Side-chain swaps in a minibinder against dihydrofolate reductase

The target is a bacterial dihydrofolate reductase: MPEIVAIAAVARNGVIGAGGAIPWHVPGDLPRFKRLTKGHVLIMGRKTYESIGRPLPGRSTIVITRNPAWGADGVEVVGSVDRAITRAQQIDPDGPVFIAGGGDIYRAALVRTDRLEITEVDLAPRGDATFPAIDADQWVQTGRDDDHDGFAWVSYTRRV

The starting binder is: MKETEEEKKERRKEMEIVLSRYRSLKRLPGEPPSYIQALIKFLYDMLFEFVLFSDDDNIPKYFN

Folding the sequences together gives this model.
Amino acid sequence: MPEIVAIAAVARNGVIGAGGAIPWHVPGDLPRFKRLTKGHVLIMGRKTYESIGRPLPGRSTIVITRNPAWGADGVEVVGSVDRAITRAQQIDPDGPVFIAGGGDIYRAALVRTDRLEITEVDLAPRGDATFPAIDADQWVQTGRDDDHDGFAWVSYTRRV
Amino acid sequence: MKETEEEKKERRKEMEIVLSRYRSLKRLPGEPPSYIQALIKFLYDMLFEFVLFSDDDNIPKYFN
Repeated sequence: MPEIVAIAAVARNGVIGAGGAIPWHVPGDLPRFKRLTKGHVLIMGRKTYESIGRPLPGRSTIVITRNPAWGADGVEVVGSVDRAITRAQQIDPDGPVFIAGGGDIYRAALVRTDRLEITEVDLAPRGDATFPAIDADQWVQTGRDDDHDGFAWVSYTRRV
Repeated sequence: MKETEEEKKERRKEMEIVLSRYRSLKRLPGEPPSYIQALIKFLYDMLFEFVLFSDDDNIPKYFN
């Protein structure tokens, strides 16, 4: 079973984005996202995919939607998080497999998620897409790198 | 179409300028006017394209 990793940039108020805008990350977070995800399976919801607009090079992209008529060149489409994880395991049984949002996808995948790679962004923007609460009873912080202007990288693993 | 190493080096220099301009605009006090917000978004989109969509894996340390 490959490790399942949720990767997200999360504002102080829990917001992870506003619909339609791709660049809700700070520029300093972009190289980390590339370094962590390149060469791996990347799972996302349809709205997140459409905000990016096309498949990121060097990833095997799986898009989740309940619309059976939706498709896009260069991605695989599935109807649920469980089917996305099953397909990801077939593509790369060694992993890790990355979940890149949006909020409903993070929530649906949380029970299956082994690690969180969070960029804490020092902003409080408007938005209705939020990252699920990171309950300290369920998640242990395993690392923090806050030597950056306006953001920090924080890693969590699931409590056993 | 793949870029040569010299073309990649030139693009990295260009993106250093873009990033510097982005950071300068973000440091301005107060809520920026709409034309400055649009410029910030435009500069960020250039950086996004450079980092995530190019085949250049040598991302300069100045992004950190």

Every structure here, and every gain, loss or tie in binding, is computed rather than measured.

The first mutant changes the binder's Glu49 to Leu, in helix 2, where the glutamate forms a salt bridge with the target's Arg54. The computed call is strongly unfavorable. The mutant cannot be placed on the target with confidence, plausibly because leucine offers the arginine no opposite charge. The starting design remains the template, the best design so far, on which each mutant is built.

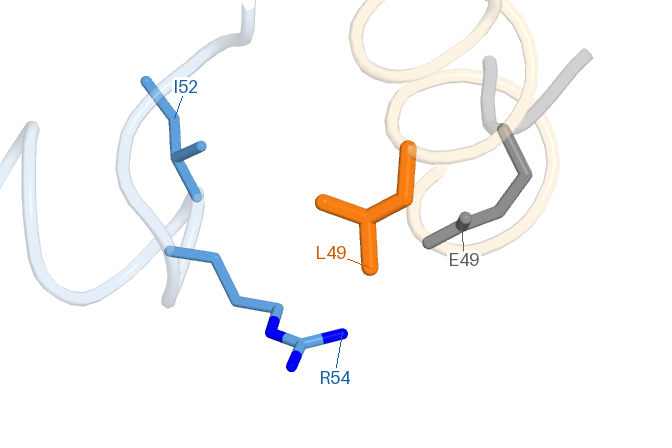
Glu49 to Leu near Ile52 and Arg54, with the old side chain gray, the new one orange and target residues blue. Here and below, any dashes link polar atoms that lie close in one sampled model; the description keeps to bonds found in a majority of the models.

Next is Asp57 to Trp, in the loop after helix 2, where the aspartate pairs with the target's Lys34 and Lys38. This mutant is predicted to bind less strongly. The indole lies against both lysines, but that contact apparently cannot repay the lost salt bridges.

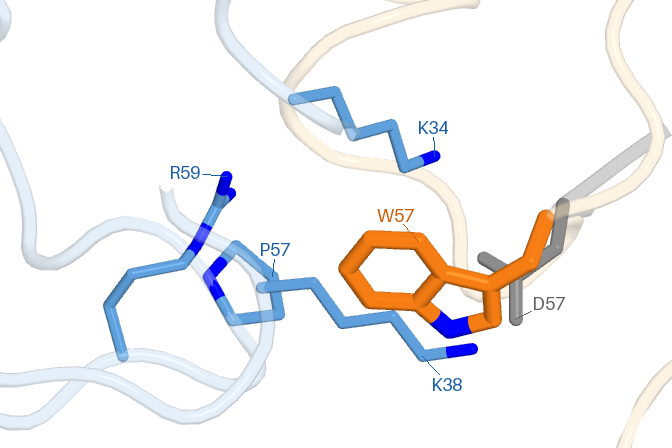
Asp57 to Trp, with the target's Lys34, Lys38, Pro57 and Arg59.

Leu52 to Tyr comes together with Asp57 to Ile. Leu52, in helix 2, nestles among the target's Leu30, Phe33, Lys34 and Leu56, while Asp57 holds the lysines. With both swaps, predicted affinity falls sharply, and no reliable binding arrangement emerges. Tyrosine may crowd a largely hydrophobic spot, and isoleucine removes the charge, but the two effects cannot be separated.

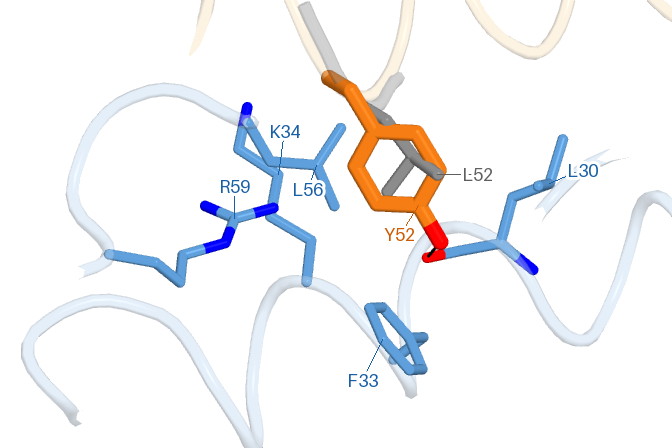
Leu52 to Tyr among the target's Leu30, Phe33, Lys34, Leu56 and Arg59.

Pro60 to Glu alters a residue in helix 3 that has no consistent contact with the target. Compared with the template, the mutant shows a gain in predicted affinity. Glu60 rests against the target's Pro31 and forms a salt bridge with its Arg35, probably the main benefit. The binder's Phe63 also reaches the target's Gly28, while its Leu19 leaves the target's Pro27. This mutant becomes the template.

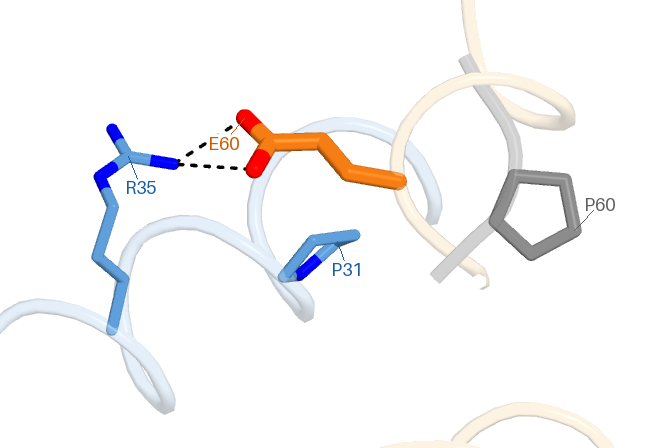
Pro60 to Glu beside the target's Pro31 and Arg35.

Asp55 to Ile is paired with Asp57 to Arg. In this loop, Asp55 only grazes the target's Lys34 and Lys38, whereas Asp57 bridges to them. For modelled binding, the pair is severely detrimental, and the docking becomes uncertain. Stripping out acids and setting a positive charge beside lysines should be costly, though neither swap can be blamed individually.

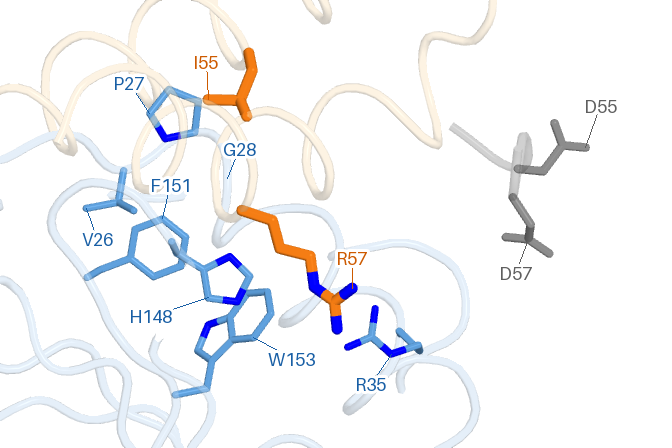
Asp57 to Arg and Asp55 to Ile, laid onto the earlier design's pose, with target residues including Pro27, Arg35, His148 and Trp153.

Phe63 to Tyr adds a hydroxyl to a helix 3 ring that covers the target's Pro27, Gly28 and Pro31. The computed verdict is unfavorable. Tyrosine touches the same residues, so the contacts do not explain the loss; perhaps the hydroxyl sheds water without finding a partner.

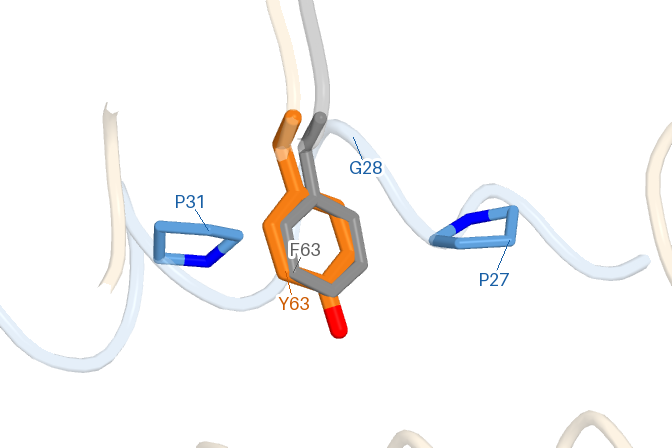
Phe63 to Tyr against the target's Pro27, Gly28 and Pro31.

Glu3 to Met lies near the binder's N terminus, with no steady hold on the target. The mutant is predicted to bind more strongly and becomes the template. Methionine makes no lasting contact either, so the interface offers no explanation.

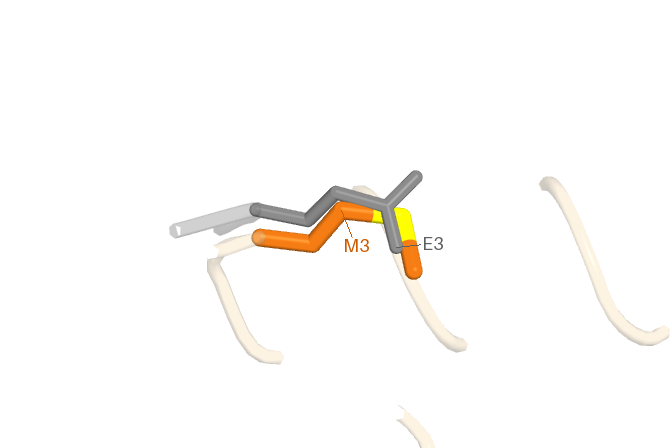
Glu3 to Met, with no target residue near enough to draw.

Tyr22 to Trp and Lys41 to Met arrive together. Tyr22, in helix 1, hydrogen bonds to the backbone of the target's His25 and leans on His25 and Pro27; Lys41, in helix 2, also touches His25. Predicted affinity drops steeply, leaving no trustworthy model of the complex. Trading the tyrosine hydroxyl for a bulkier ring is a plausible cause, but the methionine may contribute.

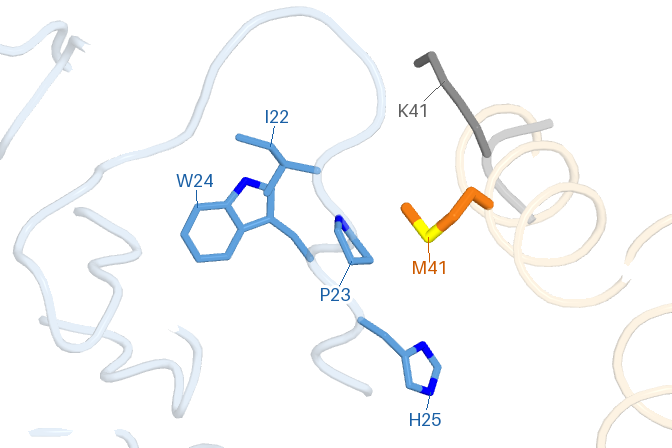
Lys41 to Met near the target's Ile22, Pro23, Trp24 and His25.

Phe63 to Leu revisits the ring over the target's Pro27, Gly28 and Pro31. Against the template, it shows a large loss of predicted affinity. Leucine reaches only Pro31, and the target's Lys34 loses its side-chain contact with Val51 and its salt bridge with Asp57. Taken with the tyrosine result, this suggests that the patch prefers a broad, flat, wholly nonpolar ring.

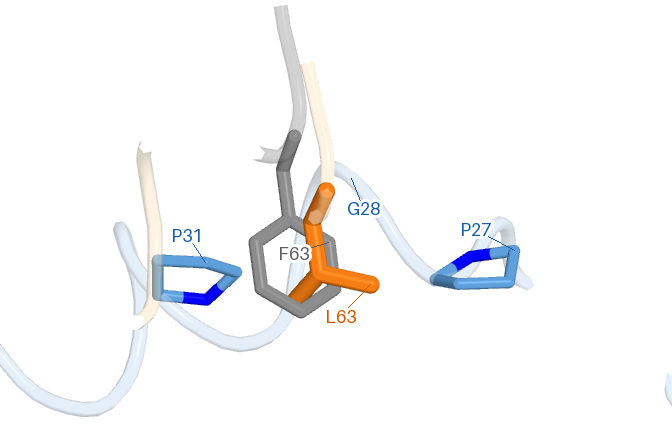
Phe63 to Leu, with the target's Pro27, Gly28 and Pro31.

Phe53 to Tyr changes a helix 2 residue lying along the target's Arg54, Leu56 and Pro57. For predicted binding, the swap is about neutral. Tyrosine keeps those contacts and adds a hydrogen bond to the Arg54 backbone, which may merely replace bonds to water. The template keeps phenylalanine.

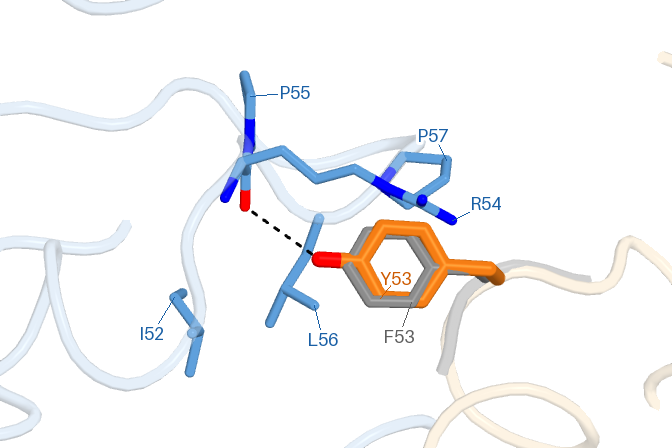
Phe53 to Tyr beside the target's Ile52, Arg54, Pro55, Leu56 and Pro57.

Tyr44 to Trp enlarges a helix 2 ring that meets the target's His25, Pro27 and Leu30. The computed call is roughly neutral, so the template stands. Tryptophan extends to the target's Val26, the binder's Leu19 regains Pro27, and its Lys26 hydrogen bonds to the backbone of the target's Pro23. Meanwhile the binder's Lys41 leaves His25. There seems to be room for the larger ring, but little net benefit.

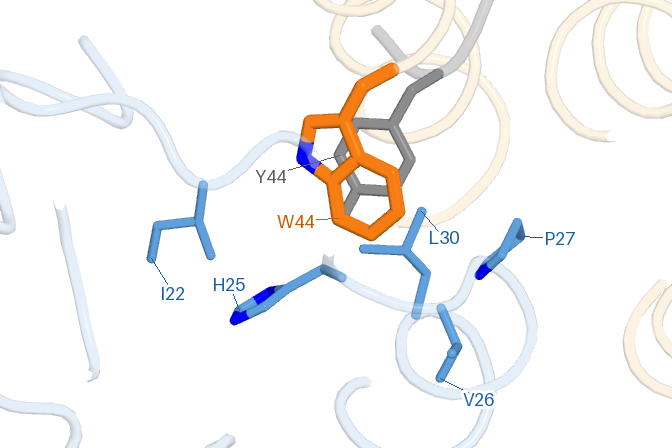
Tyr44 to Trp among the target's Ile22, His25, Val26, Pro27 and Leu30.

Glu49 to Ser with Glu60 to Leu replaces the partners of the target's Arg54 and Arg35, respectively. The mutant is expected to bind far less strongly. Serine only brushes Arg54, leucine retains just Pro31, and the binder's Asp56 loses its backbone hydrogen bond to the target's Lys34. The missing salt bridges are the likely cause, in unknown proportions.

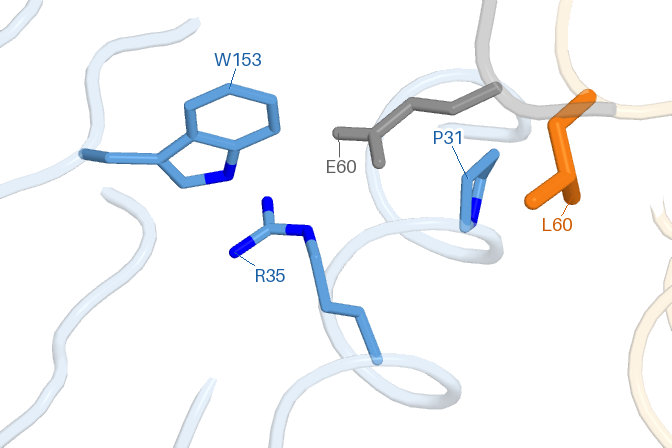
Glu60 to Leu near the target's Pro31, Arg35 and Trp153.

Met1 to Asn, at the N terminus, accompanies Ile59 to Leu, in helix 3. Ile59 touched the target's Pro31 in the starting design, but neither residue has a steady contact in this template. With these swaps, predicted affinity climbs, and both are carried forward. Neither new residue engages the target consistently, and the binder's Val51 loses its side-chain contact with the target's Lys34. The gain is unexplained and cannot be assigned to either swap.

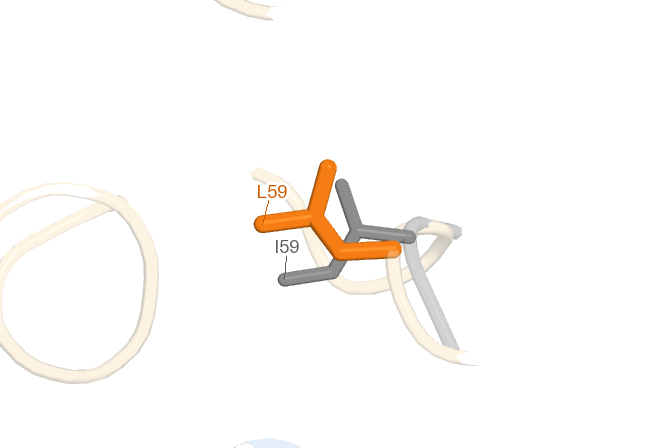
Ile59 to Leu, with no target residue close enough to show.

Arg27 to Lys, in helix 1, and Phe42 to Lys, in helix 2, involve residues with no persistent target contact. Relative to the template, predicted affinity is essentially unchanged. Both lysines likewise stay clear of the target, which presumably explains the tolerance. Neither is kept.

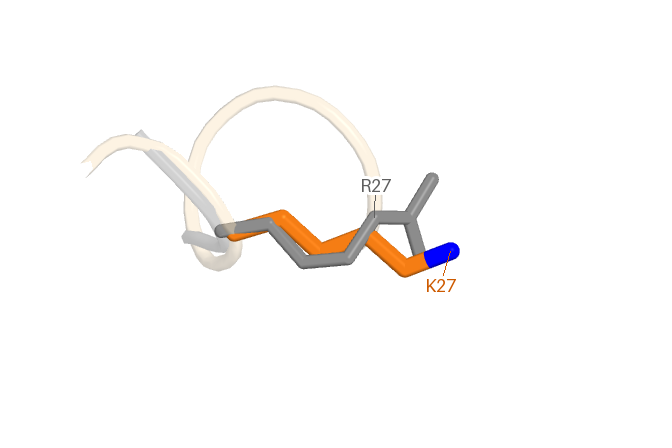
Arg27 to Lys, with no target residue within drawing range.

Asp57 to Gly removes the side chain that pairs with the target's Lys34 and Lys38. For modelled binding, this is highly detrimental. Glycine makes no stable contact and may loosen the loop. Every replacement tried here removes the negative charge, which points to the carboxylate as the important feature; tryptophan at least still touched the lysines.

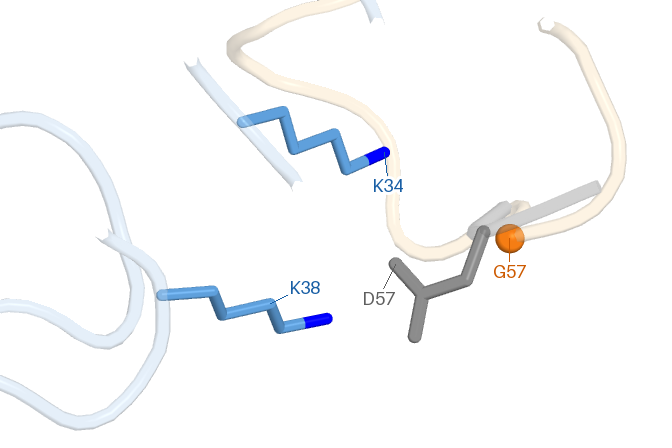
Asp57 to Gly opposite the target's Lys34 and Lys38.

Asp56 to Trp changes the neighboring loop residue, which has a backbone hydrogen bond with the target's Lys34. The prediction is strongly unfavorable. That bond survives, the binder's Ser54 gains a hydrogen bond to Lys34, and its Leu59 meets the target's Pro31, yet Asp57 loses its salt bridge to Lys34. Replacing a small acid with a bulky ring probably disturbs the loop and weakens its attraction to the lysines.

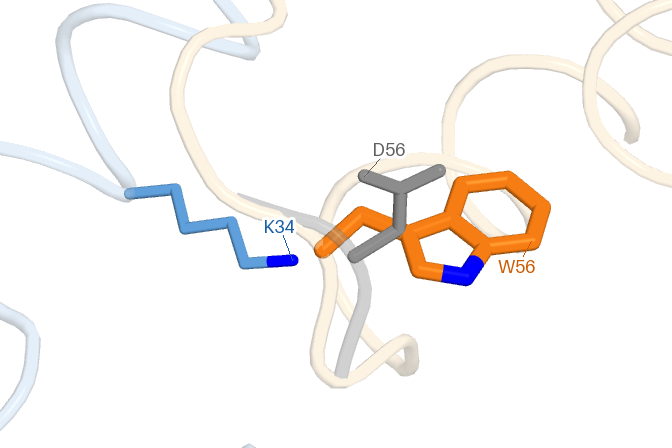
Asp56 to Trp next to the target's Lys34.

Glu60 to Pro restores the starting residue where glutamate touches the target's Pro31 and bridges to its Arg35. This mutant is predicted to bind much less strongly. Proline holds on to neither, and the return of Val51's contact with the target's Lys34 does not compensate. Together with the forward swap, this argues that glutamate here matters in both backgrounds.

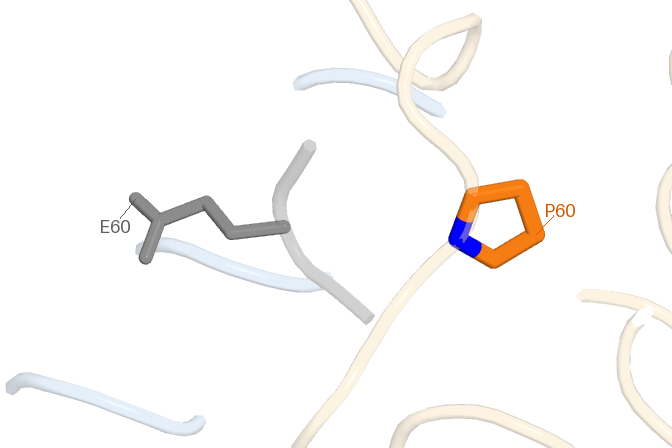
Glu60 to Pro, with the old binder laid onto the new pose and no target residue close enough to draw.

Phe48 to Tyr affects a helix 2 ring contacting the target's Leu30, Ile52 and Leu56. Predicted affinity is more or less preserved, and the template stays. Tyrosine keeps only Leu30, and the binder's Leu52 loses the target's Phe33, while Glu60 lies more closely against Arg35. The contacts do not readily explain why these losses cost so little.

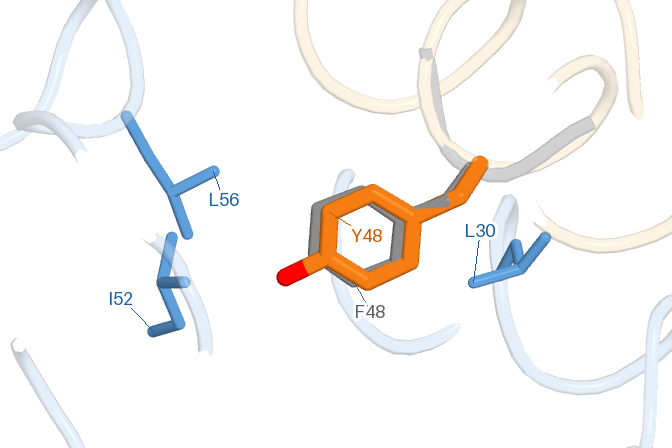
Phe48 to Tyr with the target's Leu30, Ile52 and Leu56.

Glu49 to Leu is now made in the current template, where the glutamate still pairs with the target's Arg54. The mutant shows a loss of predicted affinity, milder than in the starting design. Leucine hardly reaches the arginine, again implicating the salt bridge. The swaps accumulated since the start may cushion its removal.

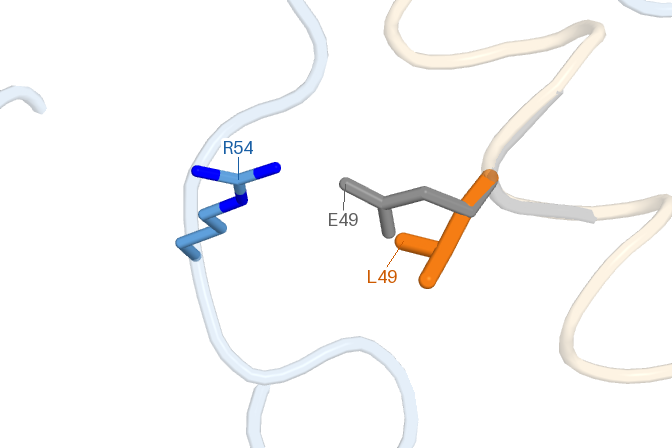
Glu49 to Leu beside the target's Arg54.

The best design carries Met1 to Asn, Glu3 to Met, Ile59 to Leu and Pro60 to Glu. It has a confidently modelled interface and is predicted to bind far better than the starting binder: NKMTEEEKKERRKEMEIVLSRYRSLKRLPGEPPSYIQALIKFLYDMLFEFVLFSDDDNLEKYFN

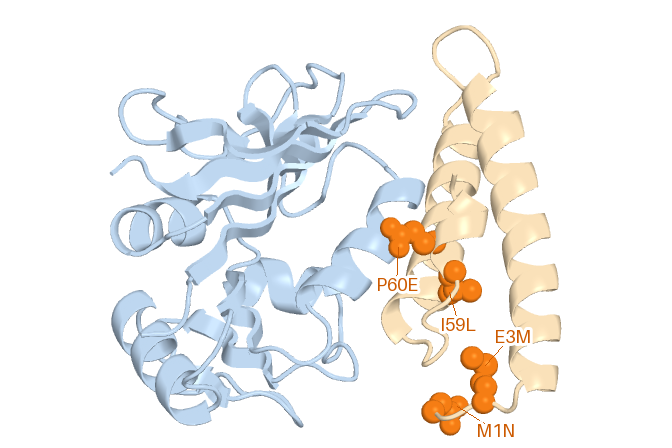
The final complex, with the target pale blue, the binder pale orange and side chains that differ from the start as orange spheres.

The predictions favor a binder with a hydrophobic center flanked by acids. Binder residues Tyr44, Leu47, Phe48, Val51, Leu52 and Phe53 cover the target's surface around Pro27, Leu30, Pro31, Phe33 and Leu56. Positions 44, 48 and 53 each accept the alternative aromatic tried, without gain, whereas position 63 prefers phenylalanine to tyrosine or leucine over the target's Pro27, Gly28 and Pro31. Tyr22, bonded to the backbone of the target's His25, and Leu52 look worth keeping, though each was changed only alongside another residue.

The clearest preference is for negative charge facing the target's basic residues: Glu49 for Arg54, Asp57 for Lys34 and Lys38, and Glu60 for Arg35. Asp56 is also favored, in the stretch where it, Val51 and Ser54 make backbone hydrogen bonds with the target's Lys34. The predictions argue against neutralizing these acids, putting tryptophan or glycine in their loop, or placing proline at position 60. The gains from the swaps at binder positions 1, 3 and 59 have no explanation in the contacts and offer no rule to carry to another design.